Biochemist: The target is a disease resistance protein from Lamiales, possibly a single domain: MNLLGRLQKLPEIDHFPPNIKVLTLSVSQLDEDPMPVLGQLQNLTVLRLLANSYLGEKIVCPPGTFEGLEVLKLWMLKDLKNWELEEGAMKKLKELNIRCCSKLENIPNRLLEQGTFKDLTLTNMPEKFKQTVEMNNPRKVSITVKDYKFTPLPWEQADGTQNGTA

The starting design is an 81-residue minibinder: NLESYYDPDDDFFGLIKKFNDPNGEKVEGTAFTYRDDDIYTLITSEISKSTSIAKQYTATSKAELIKLLKKAAEEFLKLVQ

The two are predicted to dock like this:
């Protein structure tokens, strides 16, 4: 299910299909933290919060929410600073992908300590954020770091030109 | 001031241009892509405090997607500061 375009508020939980497994929000421009509502979707396995889906500075996952969530993508959430997980939230999360969240300060430490959590991908994240995550990684969760440079013609990179070193 | 980005692992393209509208209000133009199976999705938007425009396009090939991206980039370059 893809929600595109401006929403002042998420629909109430009973407006969502109860069996929804994959949800993507893009450009919804939510002012309120969506996680308390979305976390009640018991069959949700993949959540993508893409560019301008949420404009706030903080998300909080209440206790026991996102019971079945396995994959989370946080892309281009330009004002997000803090993300908190309360007891038992996202207990099955396996994969986290964070891209271009330039103000995000940390990841909830419980995820890095959680035995189910396998893969963290950080793309174009600030150096301080990457250092903080690595310092708090006692279980040595696999971290993939990607830092792509901007170009004026990104479609040239798609043709493989970025590998043109002789 | 047009910023661009490509991530081949996710077939992700990103374009960002920041400008001011005639009233001095800050506007952010964005374009980004994602892929599900054989279908590429392009999302373009223009967002300010007072306005929000979002459009969705689909492509069934990378070449078609790149053509849509080039058009979006040309439109962003025409926007006046």

Where does it sit?

Structural biologist: Its sheet covers a target face bearing Leu4, Leu50, Trp75 and the basic Arg48, Arg99 and Lys146. Its first strand follows the target loop around Thr151, and its helix meets target Trp155. All structures and binding changes here are computed, not measured.

Biochemist: Take tyrosine in place of binder Ser4, which hydrogen-bonds to target Thr151's backbone, and histidine in place of Tyr6, which grazes target Tyr148. Would you expect that to help engagement?

Structural biologist: No, predicted engagement seems unaffected, so the starting design remains the current lead. Tyr4 lies along target residues 151 to 154, perhaps trading the hydrogen bond for packing, while His6 stays peripheral.

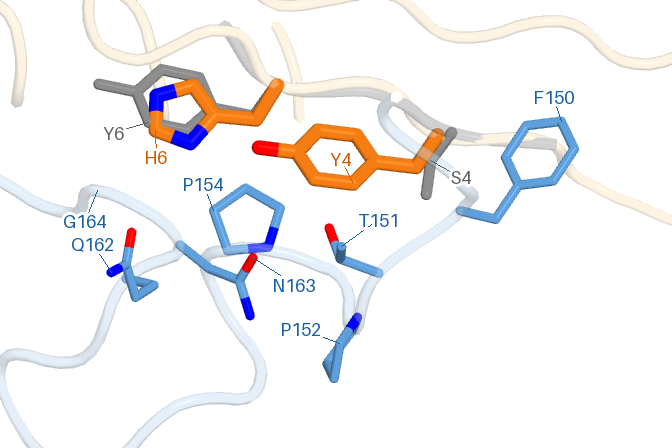
Tyrosine and histidine replace Ser4 and Tyr6 near target Phe150, Thr151 and Pro154, with old side chains gray, new ones orange and target residues blue. These views use one predicted model apiece and draw its polar contacts as dashes; a bond that most other predictions lack is treated as absent in the text.

Biochemist: True or false: glutamine in place of Lys55, which skims target Leu4, and glutamate in place of Ile66, which rests on target Trp155, weaken binding.

Structural biologist: False; modelled binding barely shifts. Gln55 still skims Leu4 and Glu66 makes no lasting contact, suggesting Ile66's packing is dispensable.

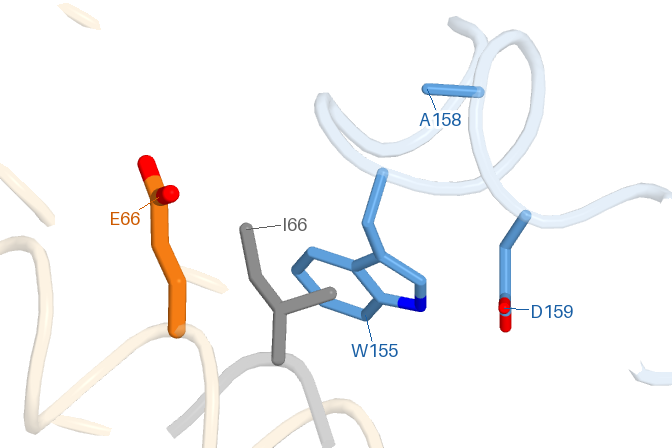
Glutamate replaces Ile66 near target Trp155, Ala158 and Asp159.

Biochemist: Alanine in place of Ile16, proline in place of Glu28 and phenylalanine in place of Ile43. The originals respectively brush target Met76, pair with Lys78 and touch Leu4. Good idea or bad?

Structural biologist: Bad; predicted binding drops sharply, with no reliable placement of the binder. Proline may disrupt its strand, but any of these swaps could be responsible.

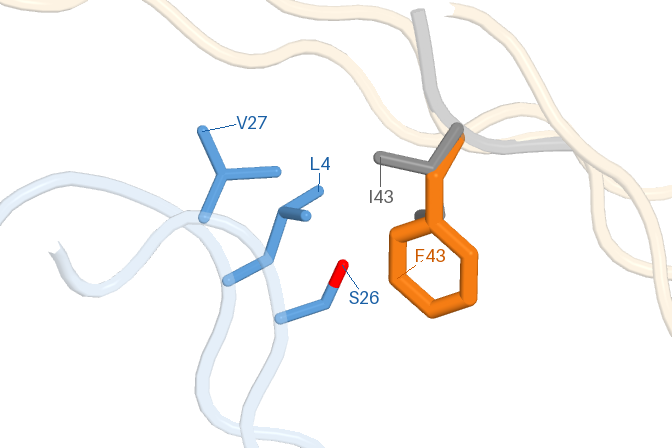
Phenylalanine replaces Ile43 near target Leu4, Ser26 and Val27.

Biochemist: Does leucine in place of Glu28, target Lys78's partner, with arginine in place of Lys62, which has no stable contact, sacrifice strength?

Structural biologist: Yes, computed strength falls, and the docking is uncertain. Leucine cannot form Glu28's salt bridge, a plausible but unisolated cause.

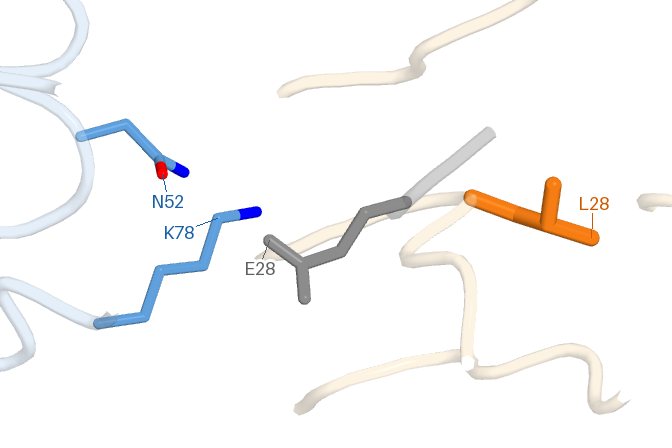
Leucine replaces Glu28 near target Asn52 and Lys78, with the mutant overlaid on the earlier pose.

Biochemist: Asp9 pairs with target Lys146, and Lys70 lies against target Trp155. Should I prioritize glutamate in place of Asp9 with isoleucine in place of Lys70?

Structural biologist: No, predicted binding falls, and no trustworthy pose emerges. Glutamate keeps the charge but may overreach, and branched isoleucine may fit the indole less well than lysine's flexible chain.

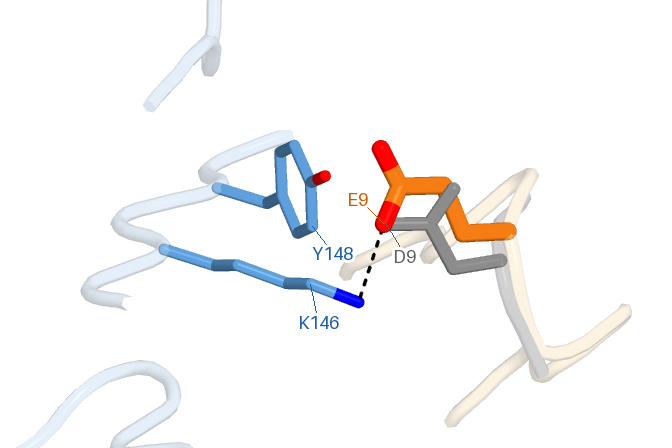
Glutamate replaces Asp9 near target Lys146 and Tyr148.

Biochemist: Does alanine in place of Glu3, which grazes target Phe150, with asparagine in place of Asp10, which salt-bridges target Arg99, favour binding or disfavour it?

Structural biologist: Neither, the predictions suggest. Ala3 settles against Phe150, while Asn10 scarcely reaches Arg99, and binder Asp7 and Asp9 loosen their hold on target Lys146. Gains and losses may cancel.

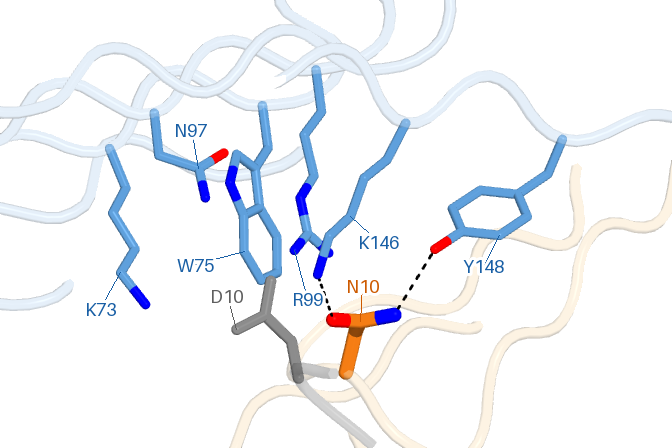
Asparagine replaces Asp10 near target Asn97, Arg99 and Lys146.

Biochemist: Would you expect help from threonine in place of Asp9, target Lys146's partner, and serine in place of Tyr34, which hydrogen-bonds to target Asn2 and covers Leu50 and Trp75?

Structural biologist: No, they should greatly hinder engagement, and the predicted placement becomes unreliable. Losing both a charge and a large ring probably strips away too much.

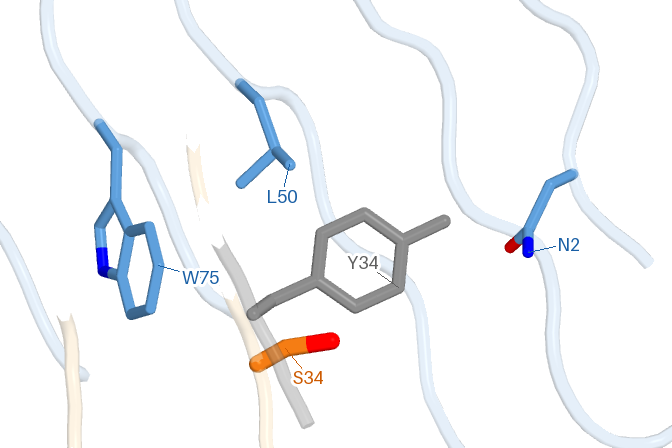
Serine replaces Tyr34 near target Asn2, Leu50 and Trp75.

Biochemist: True or false: leucine in place of Lys62, which has no regular partner, and methionine in place of Lys70, on target Trp155, weaken binding.

Structural biologist: True, it is predicted to be weaker, with no clear docking. Both mutants lacking Lys70 suffer, hinting that its charge matters, though each carries another swap.

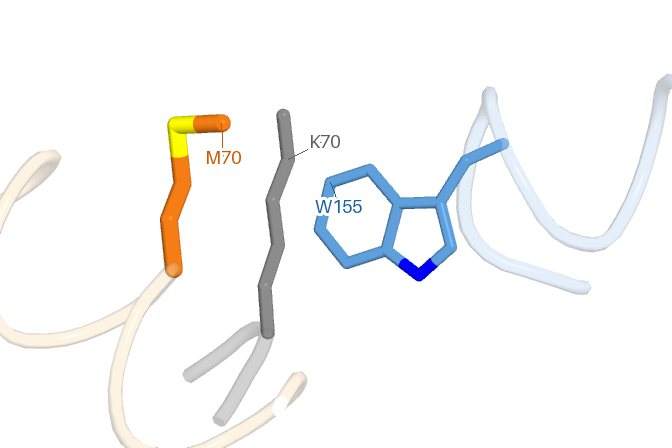
Methionine replaces Lys70 beside target Trp155.

Biochemist: Tyrosine in place of Glu28, proline in place of Gln56 and arginine in place of Lys62. Glu28 pairs with target Lys78, Gln56 brushes target Leu4, and Lys62 lacks a partner. Good idea or bad?

Structural biologist: Bad; expected binding drops, and the pose is unresolved. The salt bridge is again impossible, and proline removes a strand's backbone hydrogen-bond donor; either could hurt.

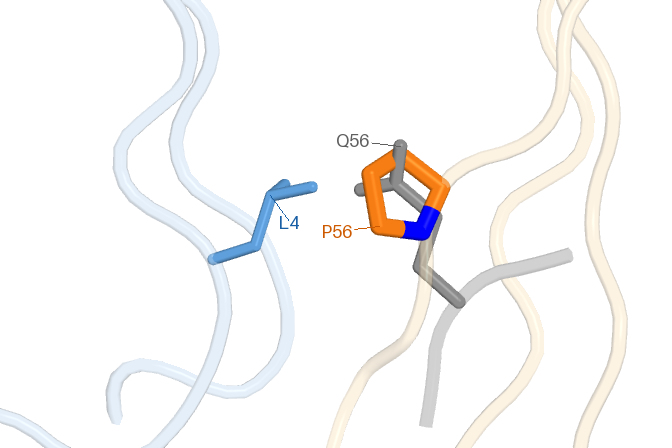
Proline replaces Gln56 near target Leu4.

Biochemist: Consider glycine in place of Ser4, alanine in place of Gly29 and serine in place of Ile66. Ser4 bonds to target Thr151, Gly29 has no steady contact, and Ile66 touches target Trp155. Is strength sacrificed?

Structural biologist: No, predicted strength improves greatly, and this becomes the current lead. Gly4 hydrogen-bonds to Thr151 backbone to backbone, while Ala29 and Ser66 stay off the target. Binder Glu3, Ile16 and Phe32 gain packing on target Thr151, Phe150 and Met76 respectively, although binder Leu69 leaves Trp155. Glycine may let the backbones nestle together, but the credit cannot be divided.

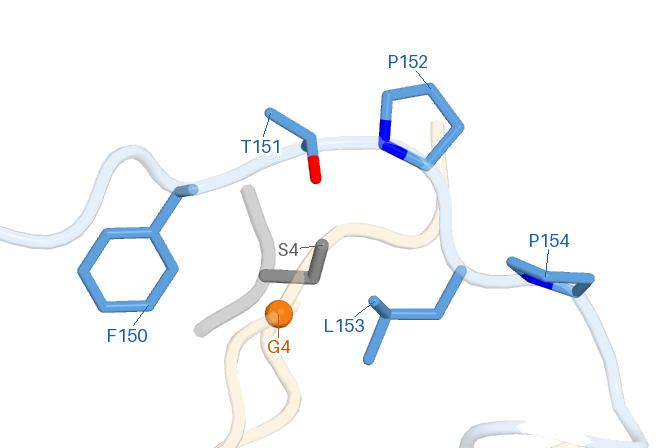
Glycine replaces Ser4 beside target Phe150, Thr151 and Pro152.

Biochemist: Phe32 covers target Leu50, Ala51 and Met76, and Asp36 pairs with target Arg48. Should I prioritize asparagine in place of Phe32 with glutamate in place of Asp36?

Structural biologist: No, modelled binding falls steeply. Glu36 keeps the salt bridge, but Asn32 hardly reaches the hydrophobic patch, and the binder shifts, breaking Gly4's backbone bond. The missing ring is the likelier cause.

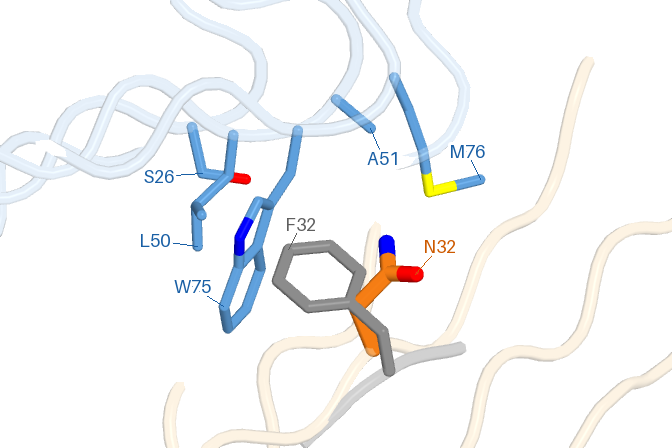
Asparagine replaces Phe32 near target Leu50, Ala51 and Met76.

Biochemist: Does aspartate in place of Asn1, which has no settled contact, with lysine in place of Glu3, on target Phe150 and Thr151, favour binding or disfavour it?

Structural biologist: The prediction favours it, making this the current lead. Lys3 lies against Phe150 and Asp1 stays free. Lysine may suit the aromatic ring better, though the contacts don't really explain the gain.

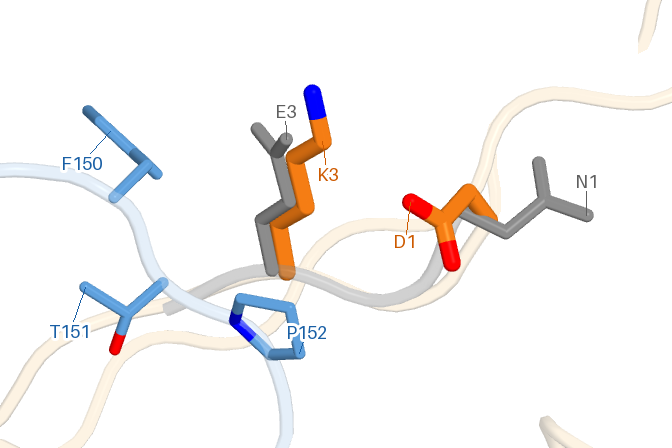
Lysine and aspartate replace Glu3 and Asn1 near target Phe150, Thr151 and Pro152.

Biochemist: Would you expect help from glutamate in place of Gln56, which skims target Asn2 and Leu4, and valine in place of Ala73, on target Trp155?

Structural biologist: No, computed engagement is about the same, so neither is kept. Glu56 remains marginal, and Val73 touches Trp155 while binder Lys70 lets go, possibly an even exchange.

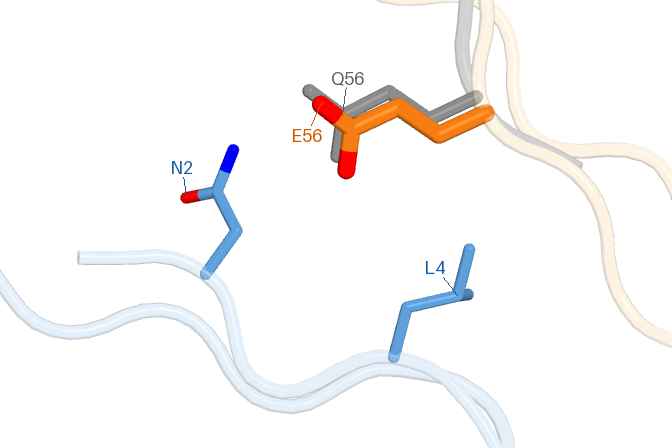
Glutamate replaces Gln56 near target Asn2 and Leu4.

Biochemist: Now glutamate in place of Tyr5, tyrosine in place of Phe32 and methionine in place of Lys70. Tyr5 engages target Arg99, Tyr148 and Phe150; Phe32 covers the target's Leu50 patch; Lys70 meets target Trp155 and Asp159. True or false: binding weakens.

Structural biologist: True, predicted binding is much weaker. Glu5 retains only Tyr148, Met70 disengages, and Tyr32 hydrogen-bonds to target Ser26 and exchanges Met76 for Trp75. The pose moves, breaking binder Asp7's bridge to Arg99 and Gly4's backbone bond. Losing Tyr5's ring plausibly unseats that strand, though all three swaps may contribute.

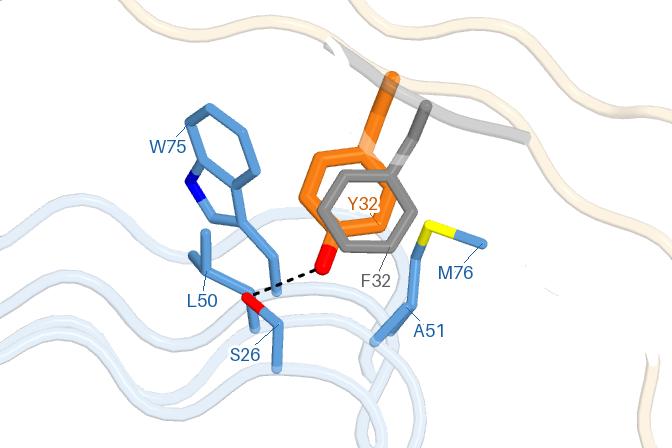
Tyrosine replaces Phe32 near target Ser26, Leu50 and Trp75.

Biochemist: Methionine in place of Thr30 and lysine in place of Glu74, where neither original holds a target contact. Good idea or bad?

Structural biologist: Good; predicted affinity rises, and this becomes the current lead. Met30 grazes target Ala51 and Met76, Lys74 stays free, and binder Glu28 gains a hydrogen bond to target Asn52. Methionine may extend the hydrophobic cover, but such light contact is only a partial explanation.

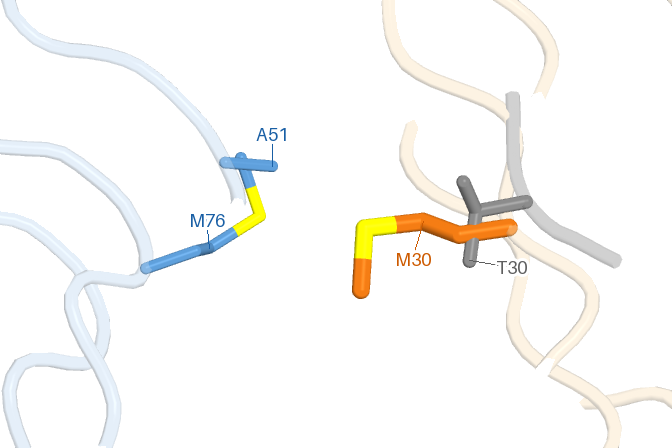
Methionine replaces Thr30 near target Ala51 and Met76.

Biochemist: Gly4 bonds to target Thr151, while Asp7 bridges target Arg99 and Lys146 and hydrogen-bonds to Tyr148. Does serine in place of Gly4 with glutamate in place of Asp7 sacrifice strength?

Structural biologist: Yes, modelled strength drops heavily. The binder shifts, and both new residues lose their hold. Serine is compatible with contact in the starting design, so I suspect glutamate's extra length disrupts the charged network.

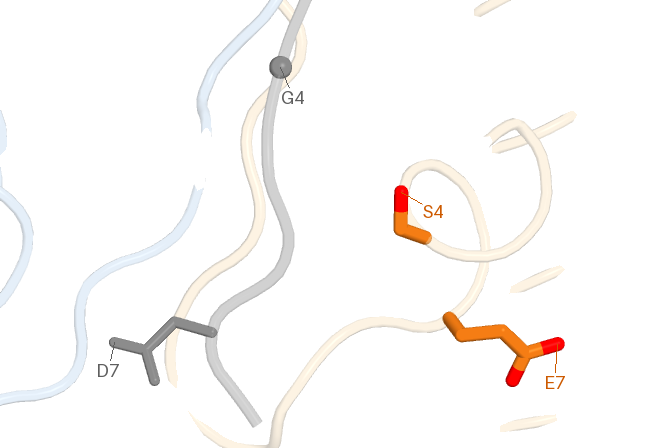
Glutamate and serine replace Asp7 and Gly4, with the old binder overlaid on the new pose and no target residue close enough to draw.

Biochemist: Should I prioritize glutamate in place of Gly4, target Thr151's partner, with arginine in place of Leu15, which rests on target Pro154 and Trp155?

Structural biologist: No, predicted binding falls a long way. Both newcomers touch target Leu153 and Arg15 pairs with target Glu156, but the backbone bond goes, as do binder Tyr5's contacts with target Arg99 and Tyr148. Tyrosine is tolerated at position 4 in the starting design, so bulk alone seems insufficient; the added charge or leucine's lost packing may matter.

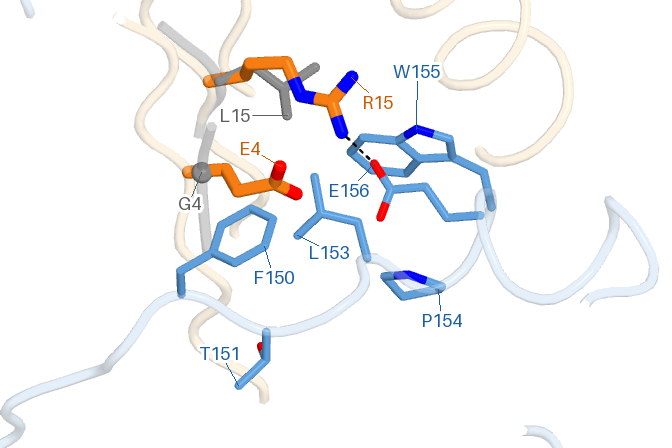
Glutamate and arginine replace Gly4 and Leu15 near target Thr151, Leu153, Trp155 and Glu156.

Biochemist: Does glutamine in place of Asp36, target Arg48's partner, with tryptophan in place of Ser45, on target Val27, favour binding or disfavour it?

Structural biologist: It is predicted to disfavour it strongly. Gln36 reduces the salt bridge to a hydrogen bond, and Trp45 spreads onto target Asn52. Binder Glu28 and Tyr34 lose their bonds to target Asn52 and Asn2, so crowding may compound the lost charge.

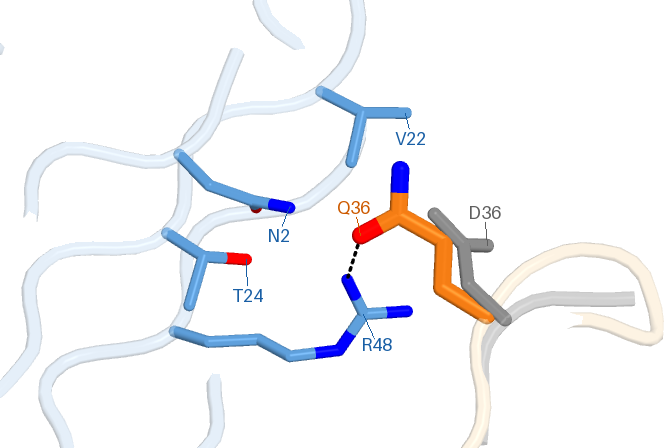
Glutamine replaces Asp36 near target Asn2, Thr24 and Arg48.

Biochemist: Which design is best overall?

Structural biologist: The one carrying Asp1, Lys3, Gly4, Ala29, Met30, Ser66 and Lys74. It has a confident modelled interface and far better predicted binding than the start: DLKGYYDPDDDFFGLIKKFNDPNGEKVEAMAFTYRDDDIYTLITSEISKSTSIAKQYTATSKAELSKLLKKAAKEFLKLVQ

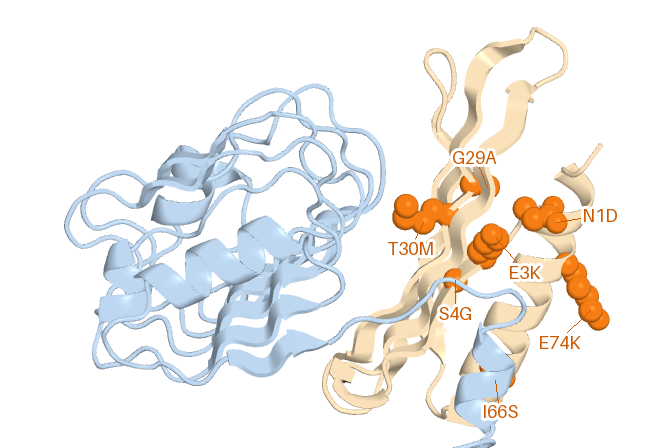
The final complex shows the target in pale blue and the binder in pale orange, with changed side chains as orange spheres.

Biochemist: So what does this target want?

Structural biologist: With the caveat that every swap has company, the predictions favour glycine at binder position 4 against target Thr151, flanked by Lys3 and aromatic Tyr5 on target Phe150. They favour aspartates at 7, 9 and 36 facing target Arg99, Lys146 and Arg48, with Asp10 more negotiable. Binder Phe32 and Tyr34 supply rings for the target's Leu50, Trp75 and Met76 patch, with Met30 at its edge. Keep binder Leu15 and Lys70 by target Trp155, and Glu28 by target Asn52; position 66 needs no hydrophobic side chain. The predictions argue against shrinking those rings, lengthening Asp7, neutralizing Asp36, adding bulk at 45 or putting proline in the strands.